# Design review: a minibinder against a bacterial GntR-type protein

## The covered surface

The binder covered a largely helical surface of its target, a bacterial HTH gntR-type domain-containing protein. An exposed methionine lay among small polar residues there, with arginines and lysines adding positive charge.

Target sequence: MIIELDMSSDIPIYVQLRNQIVKGIGKGELKADEKLPTVRQLAADAGVNTMTVSKAYQILKNEGFIRTDRRLGAFVADNIDMNKDFCEKLEAELELLSAEACITGMDKETFLNMCS

The starting design was a four-helix minibinder of 75 residues: SGDARRARALMNLIQYYAIAGDRMTPAERREFRRAIRAVKRVFARMSQEELEDLAHDFMLEDAQDRIEILDENAQ

The predicted pose of the binder on its target:
Amino acid sequence: MIIELDMSSDIPIYVQLRNQIVKGIGKGELKADEKLPTVRQLAADAGVNTMTVSKAYQILKNEGFIRTDRRLGAFVADNIDMNKDFCEKLEAELELLSAEACITGMDKETFLNMCS
Amino acid sequence: SGDARRARALMNLIQYYAIAGDRMTPAERREFRRAIRAVKRVFARMSQEELEDLAHDFMLEDAQDRIEILDENAQ
């Protein structure tokens, strides 16, 4: 797993980690039921402390993107639930972004191509 | 249990300070180290099952992970 962190960013490192893992799952680079590194392994690989990785994993578990097994560790979830609250949040965020794009003069085809 | 709730609160505090790392003020680093010592005392009173539950909640399934987060000089 390749993790790209910006240490100069105002975005907390644990948020960046969470975002990178979500993107990896969405792109299919991390597959359902795939074993994730332990907190210690990822912390060493990414050059961050273990509690930062622990925080990112806690968030990912709470959001349903990963699952844990007491003996085997953390895995990519095998059935991510797209509930109504998620879909509503997604629609609201896309509506705002599309409105901002429209204000700047971007046509709909260009906006849609950026989403692909 | 009361000890389990106290341990969880201390672990949350330890995590909060550990994320700041080098950006901790001297006062925050003293509180971080105090929290580490306090949680070790609470762990000594907790059952193995309670300790395993807490470790699982913090994604610390590797025994080495537990050692590293309790090293007050590692942050």

Its helix 1 lay over the target's Met51 and Lys55, helix 3 and the following loop reached Gln58, Thr68 and Arg70, and helix 4 rested against Arg40 and Thr50. All structures and binding changes here were computational predictions, not experimental observations. Each candidate was made from the incumbent, the best design so far, and compared with it.

## Helices 1 to 3 and the following loop

Candidate 1 combined His56Asp, Phe58Lys and Met59Tyr. In helix 3, His56 had hydrogen-bonded to target Thr68 and leaned on Arg70, while Phe58 had touched Met51 and bonded to Ser54 through its backbone. The loop's Met59 had lain against target Tyr57, Gln58, Lys61 and Thr68. This candidate was expected to be a far weaker binder. It could not be placed reliably; lost packing may have contributed, but no mutation could be singled out.

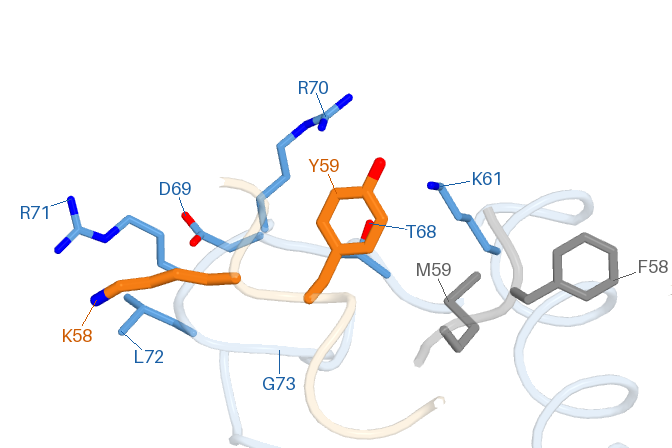
Met59Tyr and Phe58Lys overlaid on the earlier pose near target Lys61, Thr68 and Arg70, with old side chains gray, new ones orange and target residues blue. Only one of the repeated predictions is pictured each time, with dashes for its possible hydrogen bonds; some don't hold up in repeat predictions, and the text doesn't count them.

Candidate 2 joined His56Asp, beside target Thr68 and Arg70, with Asp65Gln and Gln75Thr. Asp65 in helix 4 had rested on target Arg40, and the terminal Gln75 had grazed Asn49. A much weaker binder was expected, and no dependable pose emerged. The shared His56Asp was a suspect, though not isolated.

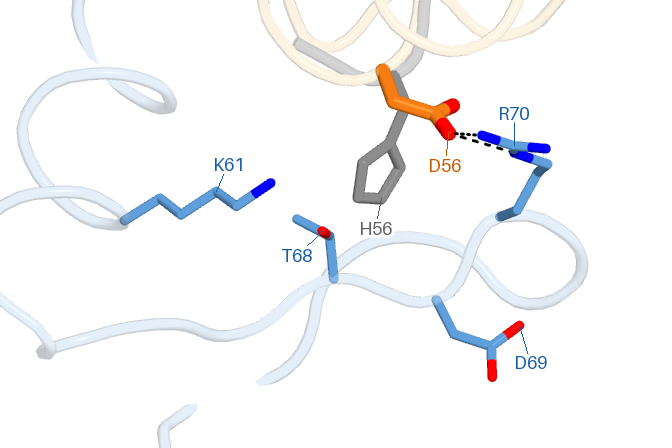
His56Asp beside target Lys61, Thr68 and Arg70.

Candidate 3 carried Ile19Ala in helix 1, where isoleucine had nestled against target Tyr14 and Lys55. It was expected to be a weaker binder, and its placement was uncertain. Alanine was probably too short to reach the tyrosine ring and the lysine's hydrocarbon stem.

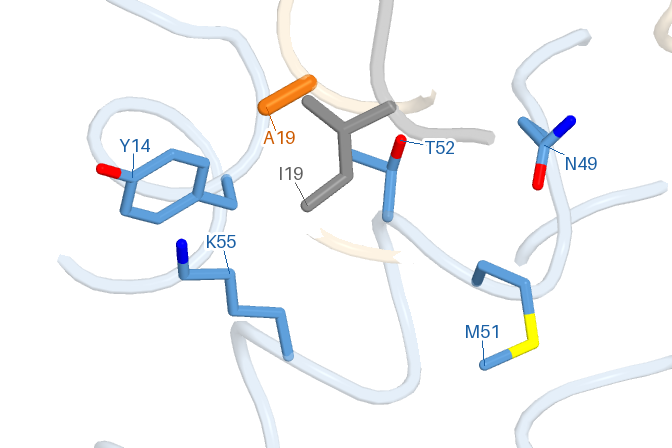
Ile19Ala near target Tyr14, Met51 and Lys55.

Candidate 4 made Glu28Asp at a helix 2 position without lasting target contact. Predicted binding was essentially unchanged, and the mutation was not kept. Aspartate also stayed clear of the target, although elsewhere binder Asp65 gained a salt bridge to target Arg40.

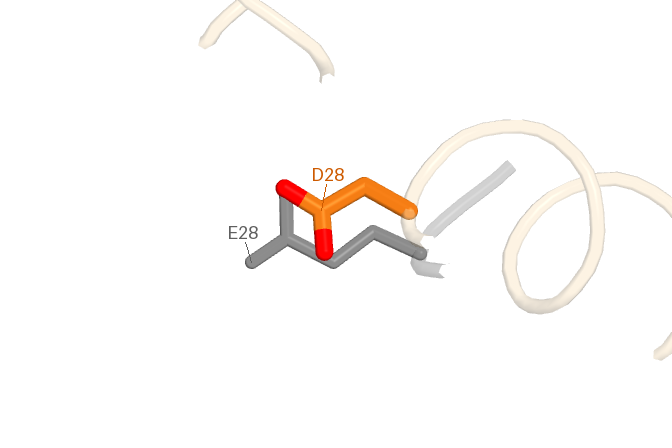
Glu28Asp, with no target residue close enough to draw.

Candidate 5 carried His56Tyr alone, replacing the histidine that engaged target Thr68 and Arg70. The expectation was a far weaker binder. No convincing complex was found, suggesting that the larger ring could not reproduce histidine's fit or hydrogen-bond geometry.

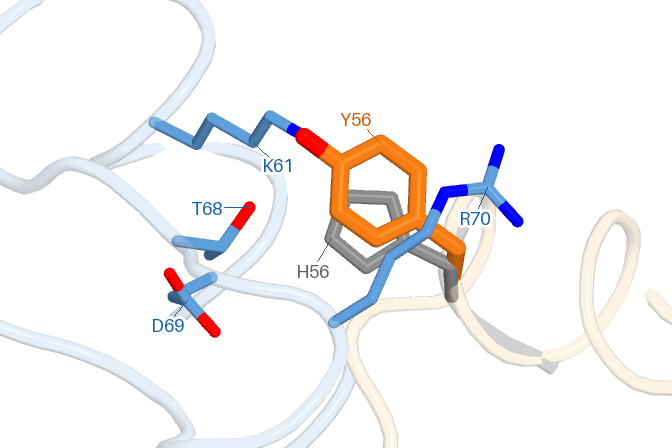
His56Tyr overlaid on the earlier pose beside target Thr68 and Arg70.

Candidate 6 combined Gln15Met, His56Trp and Glu61Arg. Gln15 in helix 1 had hydrogen-bonded to the target's Ser54, Gln58 and Met51 backbone while packing against Met51 and Lys55. His56 had met target Thr68 and Arg70, and the loop's Glu61 had brushed Arg70 and Gly73. This was expected to be a much weaker binder, and its pose was unresolved. Methionine could not supply glutamine's amide hydrogen bonds, but the bulky tryptophan or the charge reversal might also have been responsible.

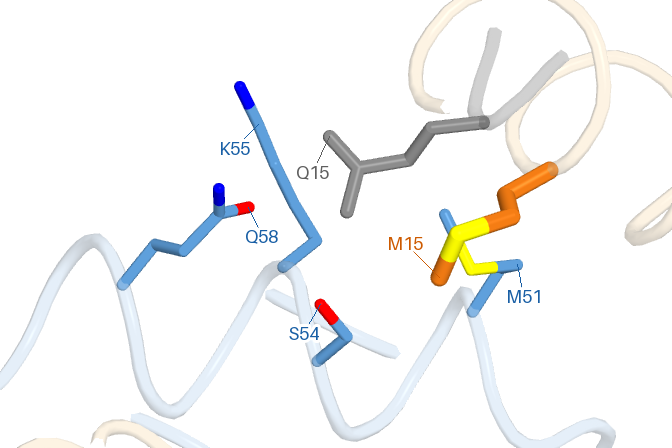
Gln15Met overlaid on the earlier pose among target Met51, Ser54, Lys55 and Gln58.

Candidate 7 made Glu61Pro in the loop that skimmed target Arg70 and Gly73. It was expected to bind about as well as the incumbent, which stayed. Proline still grazed Arg70, and binder Asp65 again bridged to target Arg40. This position apparently tolerated both a stiffer backbone and the loss of its charge.

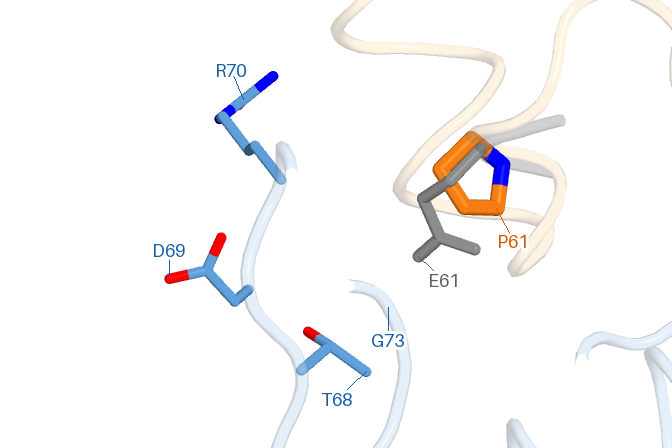
Glu61Pro near target Arg70 and Gly73.

Candidate 8 put His56Pro at the helix 3 contact with target Thr68 and Arg70. A far weaker binder was expected, with no trustworthy placement. Proline removed the imidazole ring and, lacking a backbone amide hydrogen, may also have distorted the helix.

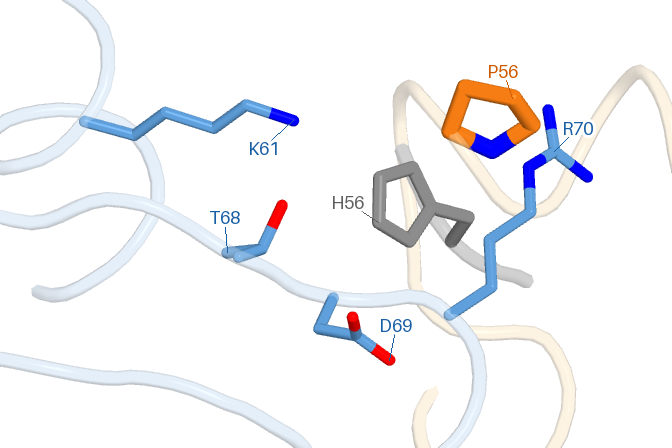
His56Pro overlaid on the earlier pose near target Thr68 and Arg70.

## Helix 4 and the central contacts

Candidate 9 introduced Asn73Leu in helix 4, where asparagine had made no persistent contact. It was expected to be a stronger binder and became the incumbent. Leucine settled against target Asn49, binder Asp65 formed its salt bridge to Arg40, and binder Phe58 lost its packing on Met51. The leucine contact seemed the likelier cause, since that bridge had already appeared without benefit.

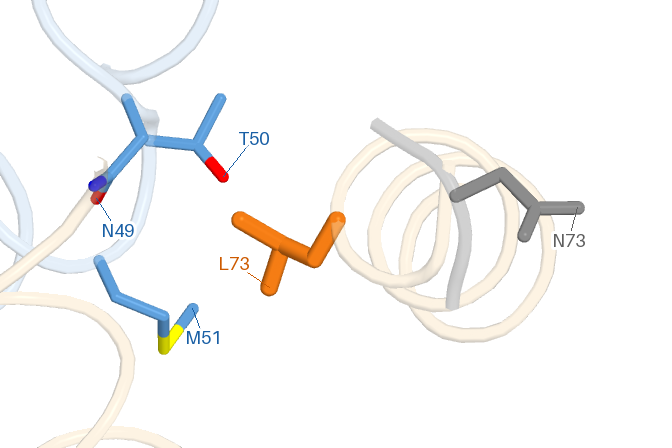
Asn73Leu near target Asn49, Thr50 and Met51, with the old binder overlaid on the new pose.

Candidate 10 made Asp53Met in helix 3, where aspartate had formed a salt bridge with target Arg70. Expected binding held level, so the incumbent remained. Methionine only brushed Arg70, implying that the bridge had contributed little, as is common for ion pairs exposed to water.

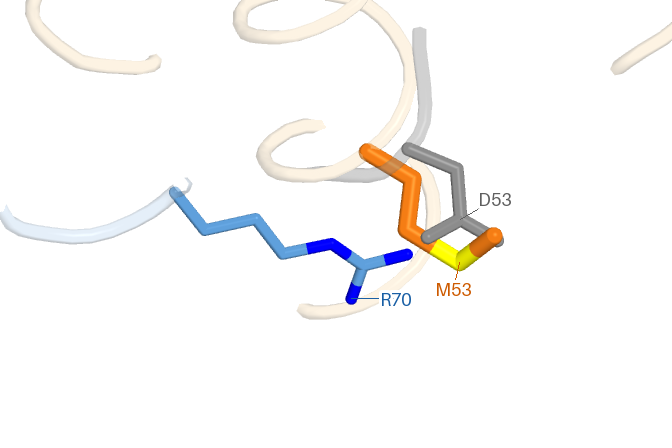
Asp53Met beside target Arg70.

Candidate 11 combined Phe58His, Leu60Tyr and Glu72Asn. The Phe58 backbone had bonded to target Ser54, the loop's Leu60 had touched Val39, and Glu72 in helix 4 had formed a salt bridge with Arg40. The result was expected to be a much weaker binder and lacked a reliable pose. Altered hydrophobic packing and the lost charge were both plausible causes.

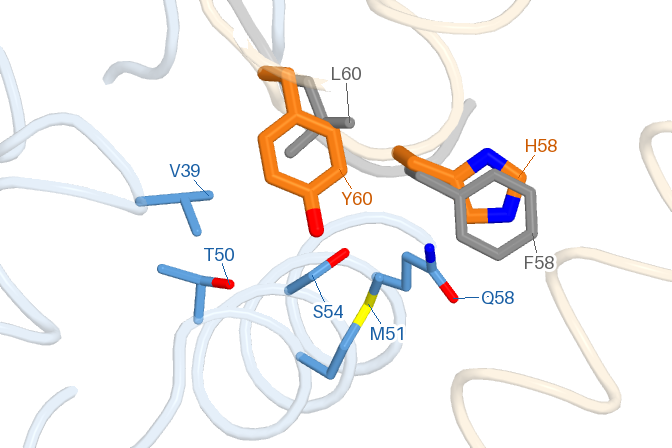
Phe58His and Leu60Tyr near target Val39, Met51 and Ser54.

Candidate 12 carried Met11Phe, Asp53Asn and Leu60Lys. Met11 in helix 1 had lain against target Met51, Asp53 had paired with Arg70, and Leu60 had covered Val39. A far weaker binder was expected, and its position on the target was unclear. Because Asp53 had already tolerated replacement, crowding at Met51 or a charge against Val39 seemed more likely explanations.

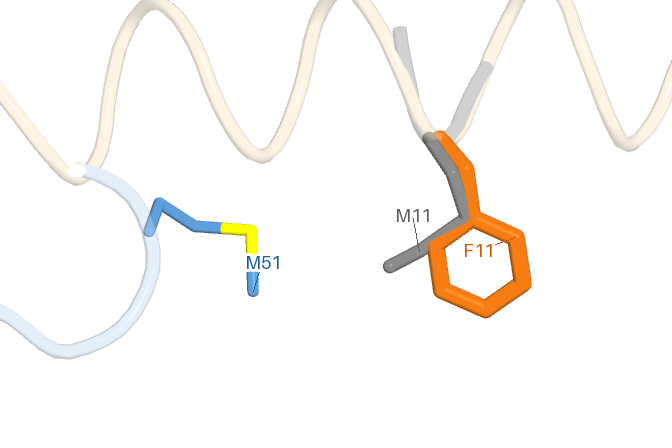
Met11Phe overlaid on the earlier pose beside target Met51.

Candidate 13 made Phe58Arg, at a residue whose remaining contact was its backbone hydrogen bond to target Ser54. It was expected to be a far weaker binder, with no well-defined complex. That backbone contact did not explain the loss; perhaps the ring supported the binder's local shape, or arginine was repelled by the basic surface.

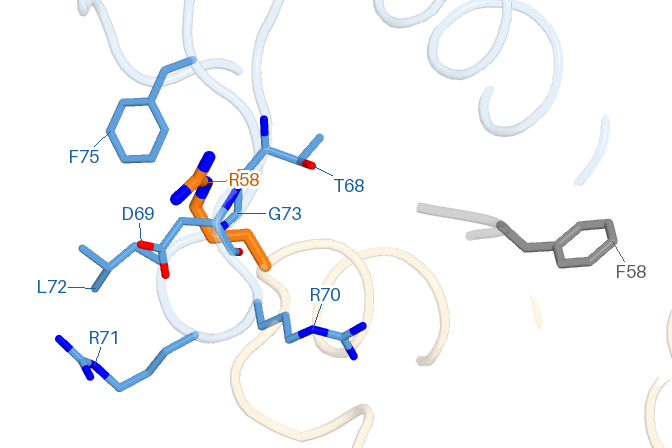
Phe58Arg overlaid on the earlier pose near target Thr68, Arg70, Arg71 and Phe75.

## The periphery and the Asn49 and Arg70 contacts

Candidate 14 introduced Arg6Glu in helix 1, where arginine had no regular target partner. A stronger binder was expected, and this became the incumbent, retaining Leu73. Glutamate also lacked a partner, though binder Glu61 gained packing against target Gly73. Direct contacts explained little; a more negative binder may have better complemented the positive site.

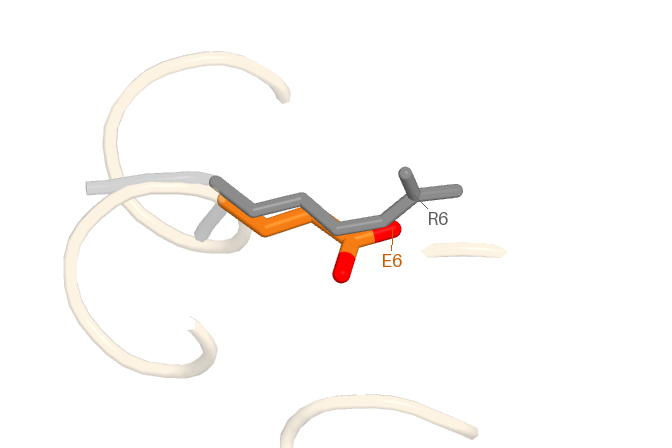
Arg6Glu, with no target residue within drawing distance.

Candidate 15 made Leu73Arg, replacing the helix 4 leucine that lay against target Asn49. It was expected to be a much weaker binder and could not be positioned with confidence. Arginine probably sacrificed compact packing while bringing positive charge toward an already basic surface.

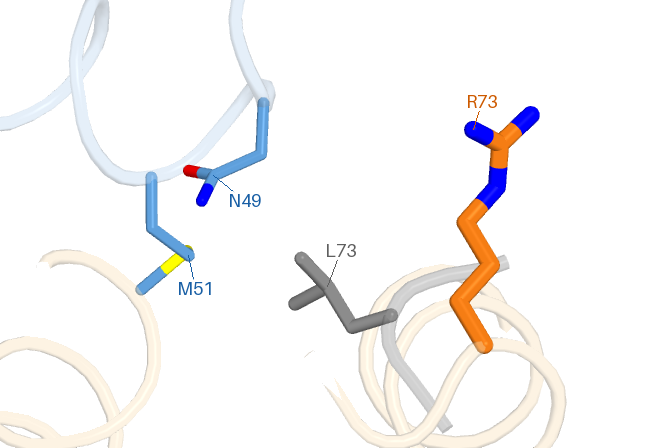
Leu73Arg near target Asn49 and Met51.

Candidate 16 combined Phe32Leu, Glu52Val and Arg66Met, in helices 2, 3 and 4 respectively. Glu52 had grazed target Arg70, and the others had no sustained contact. Expected to be a stronger binder, it became the incumbent with all three mutations. Val52 still only grazed Arg70, while Leu32 and Met66 stayed off the target. Binder Arg23 gained a hydrogen bond to the target's Met7 backbone, His56 lost its bond to Thr68, and Glu61 lost a salt bridge to Lys35 and its packing on Gly73. These mixed shifts neither explained the gain nor identified a responsible mutation.

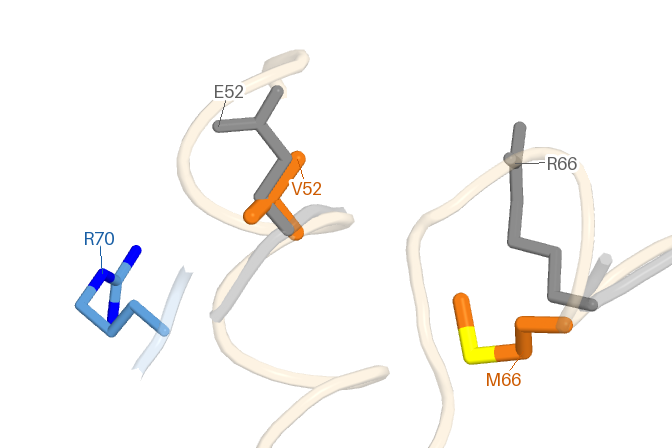
Glu52Val and Arg66Met shown with target Arg70.

Candidate 17 carried Ala18Ser, His56Glu and Leu60Trp. Ala18 in helix 1 had touched target Met51 and bonded to Asn49 through its own backbone. His56 had lain against target Arg70 and bonded to that residue's backbone, and Leu60 had covered Val39. A far weaker binder was expected. Yet Ser18 kept alanine's contacts, Glu56 traded the hydrogen bond for a salt bridge with Arg70, and Trp60 still met Val39. Binder Trp60, Ile14 and Leu73 all gained packing on target Met51, while Glu61 left target Thr38. The contacts gave no clear reason, although replacing His56 fitted the earlier losses.

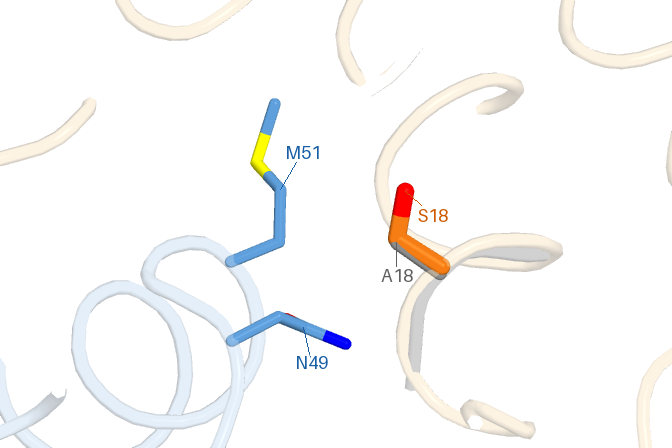
Ala18Ser beside target Asn49 and Met51.

## The whole interface

Candidate 16 was the best overall and was expected to be a far stronger binder than the start. It carried Arg6Glu, Phe32Leu, Glu52Val, Arg66Met and Asn73Leu, and its interface was confidently modelled.

Final sequence: SGDAREARALMNLIQYYAIAGDRMTPAERRELRRAIRAVKRVFARMSQEELVDLAHDFMLEDAQDMIEILDELAQ

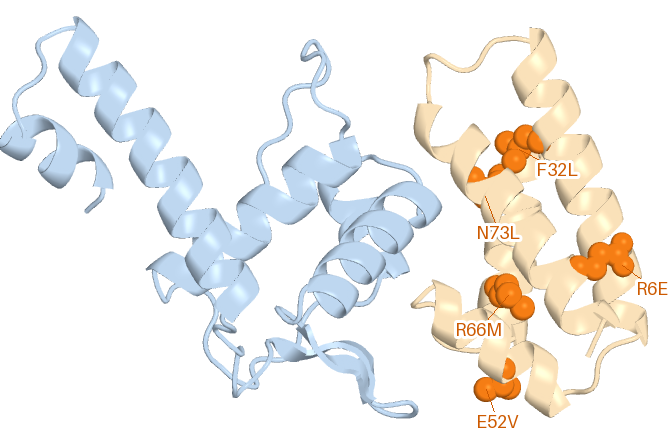
The final complex, with the target pale blue, the binder pale orange and side chains that differ from the start as orange spheres.

The predictions favored preserving the binder's central contacts, most clearly histidine at 56 against target Arg70 and a substantial hydrophobic side chain at 19 against Tyr14 and Lys55. Phenylalanine at 58 was strongly preferred to arginine. The hydrogen-bonding amide of Gln15, the small Ala18, and the nonpolar Met59 and Leu60 also carried the interface, but were only changed in combinations. Along helix 4, acidic Asp65, Glu68 and Glu72 paired with target Arg40, and leucine at 73 suited Asn49.

The predicted gains came from peripheral positions, through added packing and possibly reduced positive charge, while binder positions 28, 53 and 61 tolerated the single mutations tried. The predictions argued against replacing His56, trimming Ile19 to alanine, or placing arginine at 58 or 73.